Reading the interface of a minibinder and an anti-sigma factor antagonist

The target is an anti-sigma factor antagonist from Mizugakiibacter, and the binder is a 63-residue minibinder. Every structure and binding outcome described here is computed, not measured.

Target sequence: MALDIQTAADAQGRCRIVLRGMLDAGTSPRLDQELERVLRDGAPRALVFDLAGLEYVSSAGLRVLFKARRAMQQHGAPLLMVGPQPQVRKVFEIVRATPLDEIFASTEELDRYLDTIQRRMLDAGDEDD

Starting binder: MFTFEEKKEILRRIAPILFKEILELDIHDNSPEGKKIKKFALPAFDITIKTLFKVEEEEAKNQ

Backbone model:
């Protein structure tokens, strides 16, 4: 079983982690290490898991994902999930640990959500300097 | 004999309970009891999910 992990940060301080393959007891330590690195110097403004290539998640993998969610919540920043395959999405729904409004079907849907949040922040700060 | 709905209800109630315990596991708890909980809780959740999906497949064939 194999897992490919690709991490990228953007100019807005958001971090995207792309997962491809199998997230299980054998591969989840690699993701755990990557998350440690991402969070070492403070949380990003948002952490996005791109799950379109993720074919399987076990209990060990879920634990790592939800540990990351707890860490992001402690920093007051969102953790968002994009494109989970039906079998993976169903596991998330069964465990009732992730609000459905934080799971997005596509990158376009996620981008619209993030733009809405950013616009709200700009409107709230729309005062004279 | 449980109906498909009863089997699904039981498994859907068990899965989040097991997952809550899995989230609370301390990876630094190296006592024999802590190790036994880790050894059994993770596979128990995985089996519960697999069984739920199997029940749903069986239901679809019979509907």
């Amino acid at each position: 079983m194999a897992l490919d992990i690709q991490t990228a940060a953007d100019a807005q301080g958001r971090c995207r982690i792309v997962l491809r393959g199998m997230l299980d007891a054998g591969t989840s330590p690699r993701l755990d290490q990557e998350l440690e690195r991402v969070l070492r110097d403070g949380a990003p403004r948002a952490l996005v898991f791109d799950l379109a290539g993720l074919e399987y998640v076990s209990s060990a993998g879920l634990r790592v994902l939800f540990k990351a969610r707890r860490a992001m919540q402690q920093h007051g920043a969102p953790l968002l999930m994009v494109g989970p395959q039906p079998q993976v999405r169903k596991v998330f729904e069964i465990v009732r640990a992730t609000p459905l409004d934080e799971i997005f079907a596509s990158t376009e849907e996620l981008d619209r959500y993030l733009d809405t949040i950013q616009r709200r922040m700009l409107d709230a700060g729309d005062e004279d300097d | 004999m449980f109906t498909f709905e009863e089997k699904k209800e039981i498994l859907r109630r068990i899965a989040p309970i097991l997952f809550k315990e899995i989230l609370e596991l301390d990876i630094h708890d190296n006592s024999p009891e802590g190790k036994k909980i880790k050894k059994f809780a993770l596979p128990a959740f995985d089996i519960t999910i697999k069984t739920l999906f199997k029940v749903e497949e069986e239901e679809a064939k019979n509907q």

The starting design lays two helices against the target. On the first, Phe19, Ile22 and Leu23 cover a patch formed by the target's Leu62, Arg63, Phe66 and Val95, and Arg12 lies near its Lys90. On the second, Leu42, Phe45 and Asp46 surround the target's Ser59, while Ile49, Leu52, Phe53 and Glu56 run along its Lys90, Val91 and Ile94.

All substitutions are in the binder. Each variant is made from, and compared with, the reference: the best design up to that point.

1. What happens to affinity for the target when F19S+L42F is introduced? Prediction: Affinity falls. In the reference, Phe19 rests against the target's Leu62, Phe66 and Val95, and Leu42 touches Ser59 and hydrogen-bonds to it through the backbone. The variant has no reliable pose. Small, polar serine probably leaves the hydrophobic patch uncovered, though the rigid ring at 42 may also fit poorly.

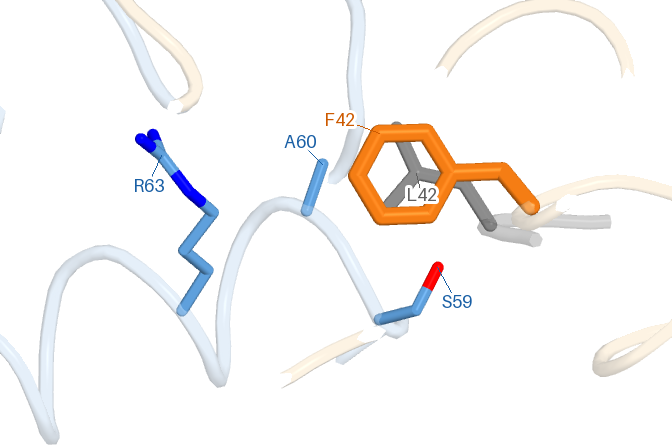
L42F, overlaid on the reference pose near the target's Ser59, Ala60 and Arg63, with the old side chain gray, the new one orange and target residues blue. Each close-up shows one of several predicted models, with close polar atoms joined by dashes; the text counts only contacts that most of the models share.

2. If L42Q+D46Q were made, would you expect a stronger or weaker binder? Prediction: Much weaker. Both original residues meet the target's Ser59, with Asp46 hydrogen-bonding to its backbone and side chain and also touching Ser58. The model cannot place the variant with confidence. Glutamine is longer than aspartate and uncharged, so it may miss those bonds, while at 42 it makes a nonpolar contact polar.

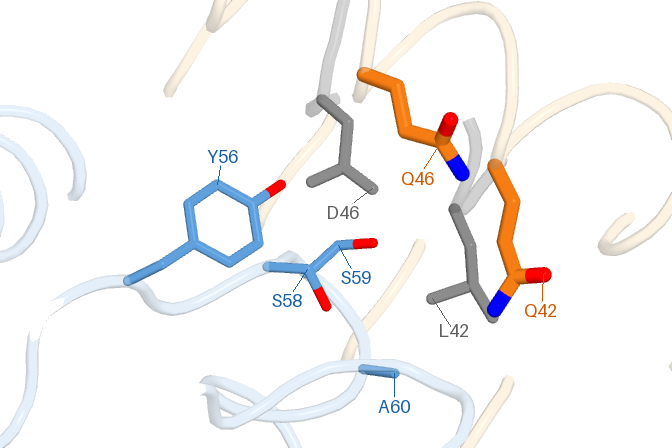
L42Q+D46Q, overlaid on the reference pose beside the target's Ser58, Ser59 and Ala60.

3. Does F19M+F45H disrupt the binder's association with the target? Prediction: Yes, severely. The binder's Phe19 and Phe45 converge from separate helices on the target's Leu62 and Val95. With both replaced, no dependable pose emerges. Methionine lacks the broad, flat ring and histidine is smaller and more polar, so either could loosen this hydrophobic cluster.

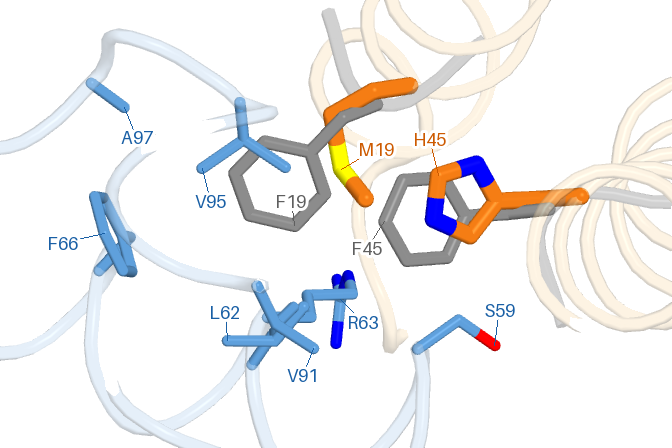
F19M+F45H, overlaid on the reference pose around the target's Leu62, Phe66 and Val95.

4. What happens to affinity when L25D is introduced? Prediction: It falls. The binder's Leu25 makes no lasting contact with the target, yet the variant's placement becomes uncertain, so contacts do not explain the loss. Aspartate is charged and a poor helix former, and may unsettle the binder's first helix.

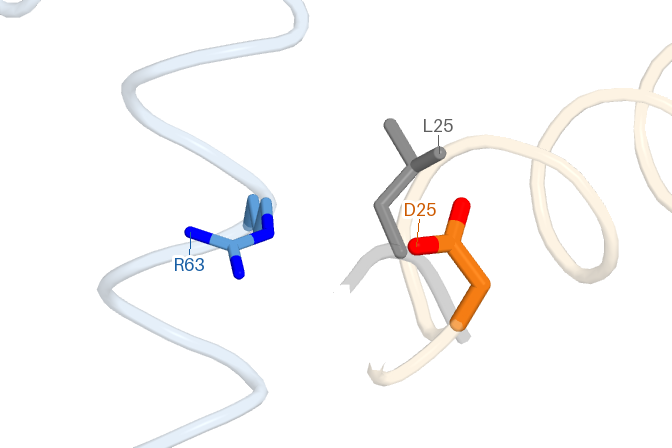
L25D, overlaid on the reference pose with the target's Arg63.

5. Would you expect L42M+K61A to give a stronger or weaker binder? Prediction: Stronger. Met42 keeps leucine's backbone hydrogen bond and contact with the target's Ser59, and also reaches Ala60 and Arg63. A flexible, unbranched, nonpolar chain seems to suit this surface. Binder position 61 has no regular target contact before or after, which makes methionine the likelier cause, though it is not tested alone. Both substitutions enter the reference.

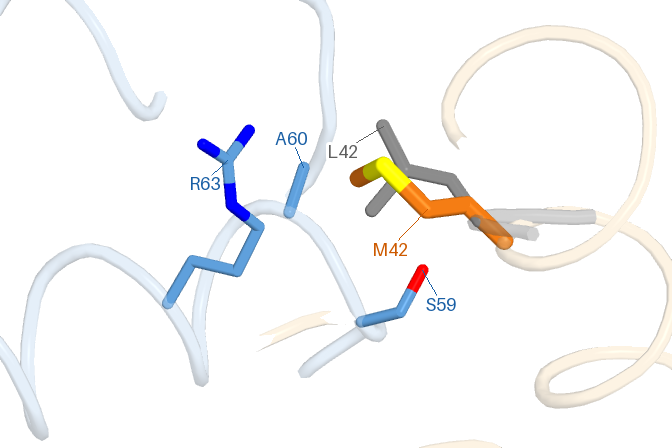
L42M beside the target's Ser59, Ala60 and Arg63.

6. Does I49M disrupt association with the target? Prediction: No, association is essentially unaffected. The binder's Ile49 lies against the target's Ile94, and methionine keeps that contact while adding Val91. The position appears to tolerate another nonpolar shape, but the wider reach brings no clear benefit. The reference keeps isoleucine.

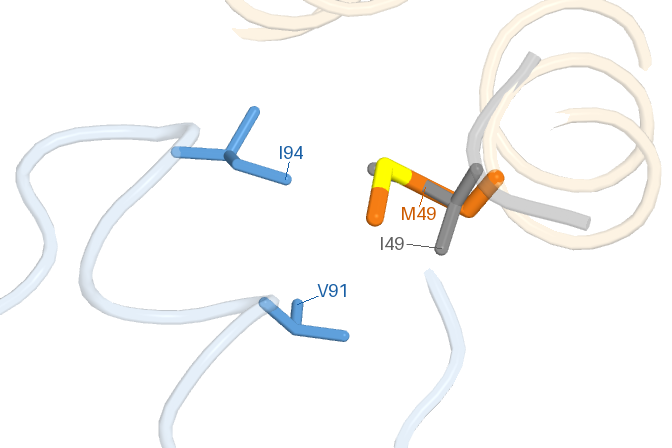
I49M next to the target's Val91 and Ile94.

7. How does affinity respond to E56T? Prediction: It falls sharply. The binder's Glu56 forms a salt bridge with the target's Lys90, and the threonine variant finds no convincing pose. Threonine is short and neutral and cannot replace that charge pairing. Since this substitution is made alone, it is good evidence that Glu56 matters.

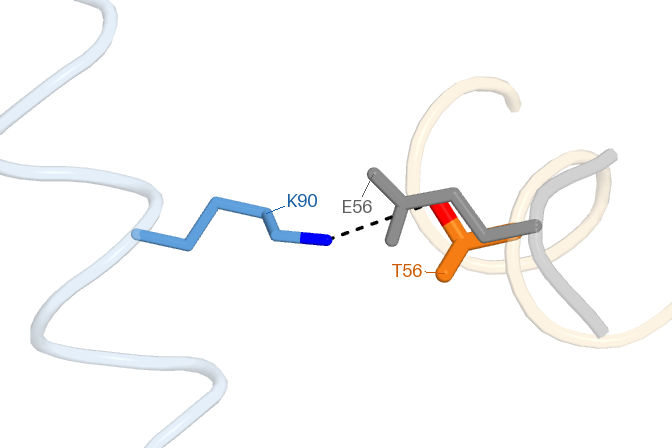
E56T near the target's Lys90.

8. If L23F+D26Y+F53M were made, would you expect stronger or weaker binding? Prediction: Much weaker. In the reference, Leu23 touches the target's Arg63 and Phe66, Phe53 lies across its Gln87, Lys90 and Val91, and Asp26 has no consistent partner. The variant cannot be placed reliably. New rings may crowd the Arg63 region, or losing the ring at 53 may thin the packing; the effects cannot be separated.

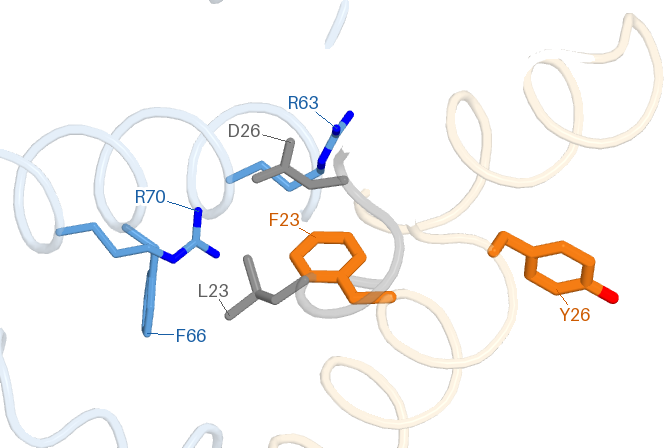
L23F and D26Y, overlaid on the reference pose near the target's Arg63, Phe66 and Arg70.

9. Does F19Y+I22A disrupt association? Prediction: Yes, strongly. The binder's Phe19 sits on the target's Leu62, Phe66 and Val95, and Ile22 leans on its Arg63. No trustworthy arrangement remains. Tyrosine may push a hydroxyl into nonpolar surroundings, and alanine is probably too short to cover the arginine's hydrocarbon stem.

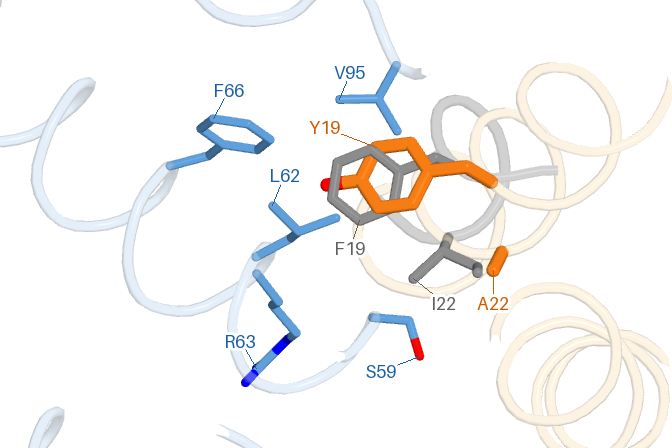
F19Y+I22A facing the target's Leu62, Arg63, Phe66 and Val95.

10. What happens to affinity when D26W+I49L is introduced? Prediction: It drops steeply. In the reference, Asp26 has no stable target contact and Ile49 touches the target's Ile94; the variant's pose is unresolved. Since methionine is tolerated at 49, suspicion falls on the bulky tryptophan, which also removes a negative charge from the vicinity of the target's Arg63. Leucine's different branching could still contribute.

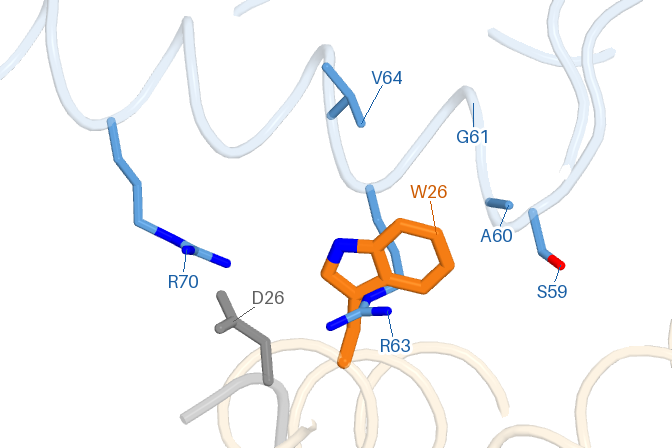
D26W, overlaid on the reference pose near the target's Ser59, Ala60, Arg63 and Arg70.

11. Would you expect I22F+E56L to bind more strongly or more weakly? Prediction: Far more weakly. The substitutions replace Ile22, which lies on the target's Arg63, and Glu56, which pairs with its Lys90, and the model settles on no clear complex. Leucine, like threonine, cannot form the salt bridge. That could account for the loss, so little is learned about phenylalanine at 22.

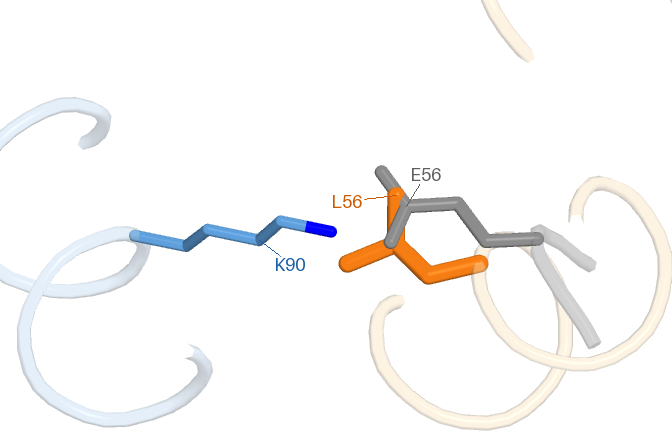
E56L, overlaid on the reference pose beside the target's Lys90.

12. Does D29I+K38L+M42R disrupt association? Prediction: Yes, severely. In the reference, the loop residue Asp29 only grazes the target's Arg63, Lys38 has no persistent contact, and Met42 covers the target's Ser59, Ala60 and Arg63. The variant lacks a credible pose. Arginine at 42 would bring like charges together, a plausible cause, although the other substitutions may share the blame.

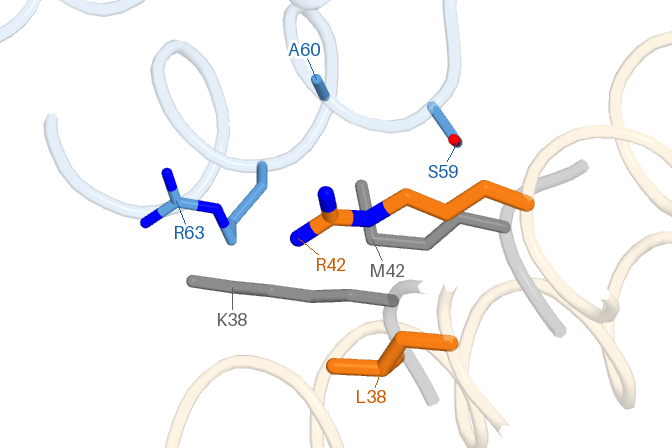
M42R and K38L near the target's Ser59, Ala60 and Arg63.

13. What does F45W do to affinity? Prediction: Affinity falls sharply. The binder's Phe45 fits against the target's Ser59, Leu62 and Val95, whereas the tryptophan variant cannot be positioned with confidence. Both side chains are aromatic, so the likely problem is shape: the space seems to accept a phenyl ring but not the larger indole.

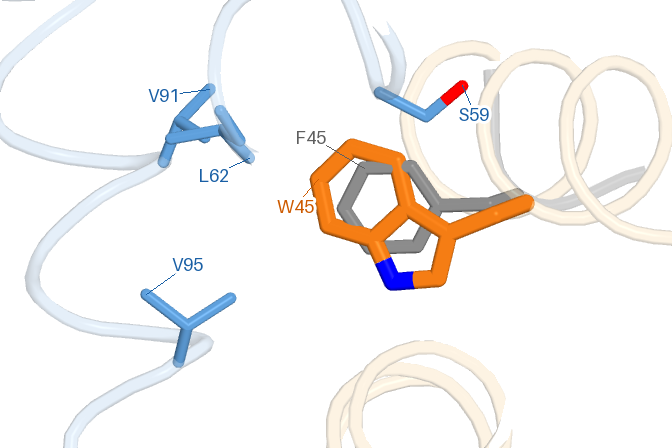
F45W among the target's Ser59, Leu62, Val91 and Val95.

14. If R12E were made, would you expect a stronger or weaker binder? Prediction: Much stronger. In the reference, Arg12 merely brushes the target's Ile94, and in the starting design it lies close to the like-charged Lys90. Glu12 forms a salt bridge with that lysine, apparently turning an unfavorable neighbor into a partner. Contacts also appear farther along the helix: Pro16 meets the target's Ile94, Phe19 reaches its Ser59, and Asp26 forms a salt bridge with its Arg63. This suggests that the whole helix seats better. R12E joins the reference.

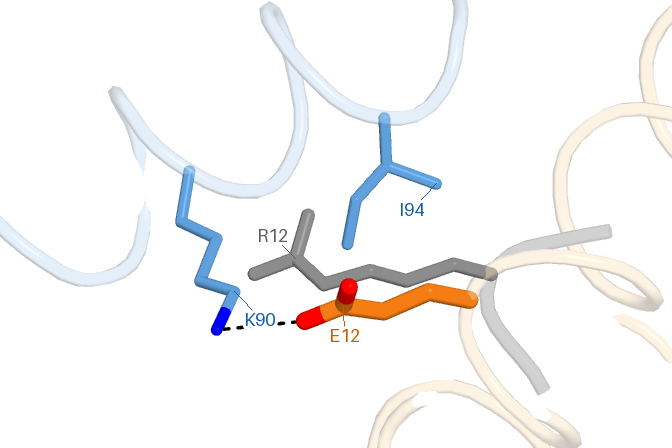
R12E beside the target's Lys90 and Ile94.

15. Does P16A+E24W+E57A disrupt association? Prediction: No, association is promoted. Ala16 only skims the target's Ile94, where proline rested against it. Glu12 now packs against Ile94, and the binder's Ile49 shifts from Ile94 to Val91. Positions 24 and 57 make no sustained target contact before or after. Replacing a proline may regularize the first helix, but the contacts do not clearly explain the gain, and no one substitution can be credited. All three are carried forward.

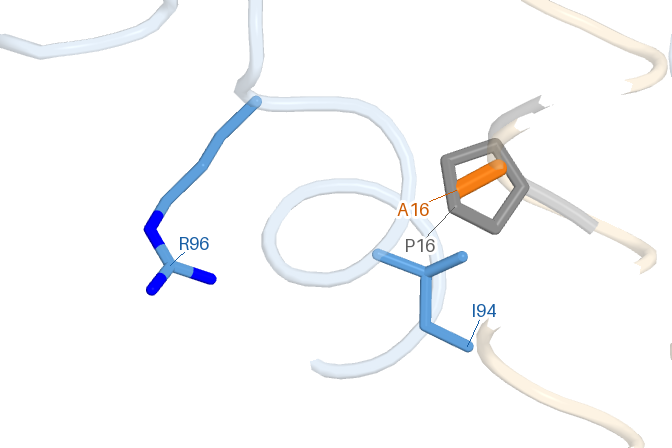
P16A near the target's Ile94 and Arg96.

16. What happens to affinity when E12D+I22V is introduced? Prediction: It falls sharply. In the reference, Glu12 pairs with the target's Lys90 and touches its Ile94, while Ile22 rests on its Arg63. Each substitution preserves the chemistry and removes just one carbon, yet the pose becomes unreliable. Reach probably matters at one or both positions.

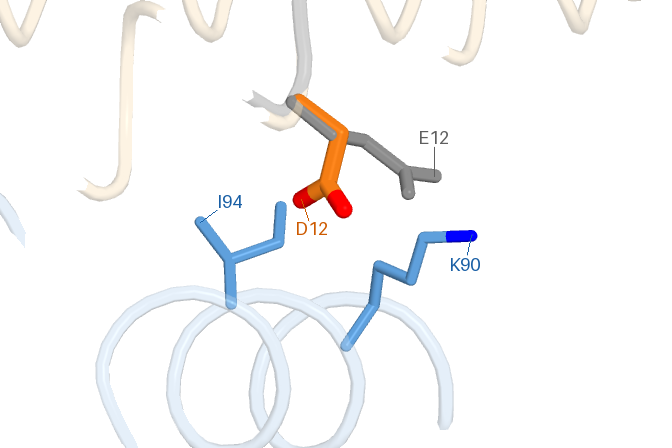
E12D, overlaid on the reference pose with the target's Lys90 and Ile94.

17. Would you expect F45I+D46E to give a stronger or weaker binder? Prediction: Much weaker. The binder's Phe45 contacts the target's Ser59, Leu62 and Val95, and Asp46 touches Ser58 and hydrogen-bonds to Ser59. The variant yields no well-defined complex. Isoleucine may underfill the ring's space, and glutamate, though still acidic, may overshoot the serine, as glutamine might.

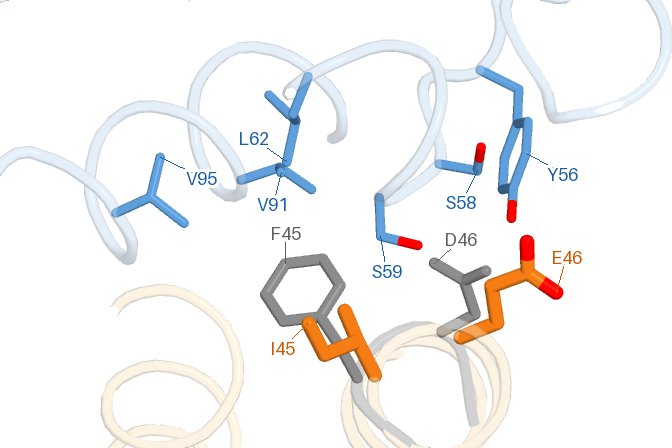
F45I+D46E, overlaid on the reference pose around the target's Ser58, Ser59, Leu62 and Val95.

The best design overall is variant 15, which carries R12E+P16A+E24W+L42M+E57A+K61A. It has a confidently modelled interface and is predicted to bind far better than the starting design.

Final binder: MFTFEEKKEILERIAAILFKEILWLDIHDNSPEGKKIKKFAMPAFDITIKTLFKVEAEEAANQ

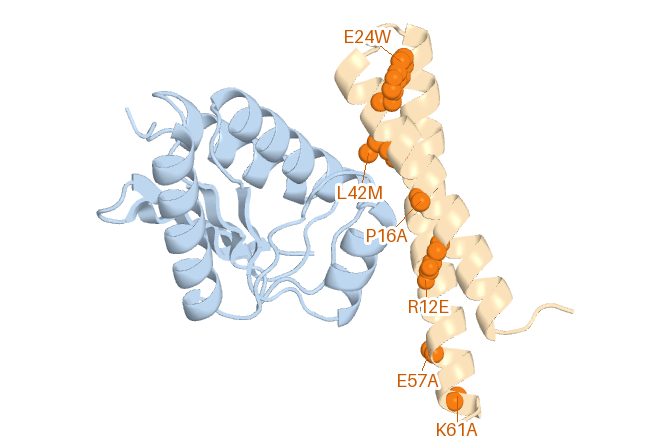
The whole final complex, with the target pale blue, the binder pale orange and side chains that differ from the start as orange spheres.

The predictions favor a hydrophobic center with acidic residues around it. At the center, the binder's Phe19 and Phe45 cover the target's Leu62 and Val95, with Phe19 and Leu23 also meeting its Phe66. Every variant that replaces either central phenylalanine is predicted to bind less well, though only F45W is tested alone. Nonpolar side chains extend the interface: Ile22 on the target's Arg63, Ile27 on its Arg70, and Ile49 and Phe53 on its Val91, with methionine also acceptable at 49.

At the target's Ser59, the predictions favor a short aspartate at binder position 46 for hydrogen bonding and a flexible methionine at 42. The target's Lys90 is best met by glutamates at both 12 and 56, the preferences most clearly supported by single substitutions, and its Arg63 pairs with the binder's Asp26.

The predictions argue against arginine at 12, a neutral residue at 56, tryptophan at 45 and aspartate at 25. Less certainly, because the evidence comes from combined substitutions, they discourage aromatic rings at 26, arginine at 42, longer side chains at 46 and shorter ones at 12 or 22. Positive charge facing the target's Lys90 or Arg63 is generally best avoided, although the final design still has Lys38 near Arg63.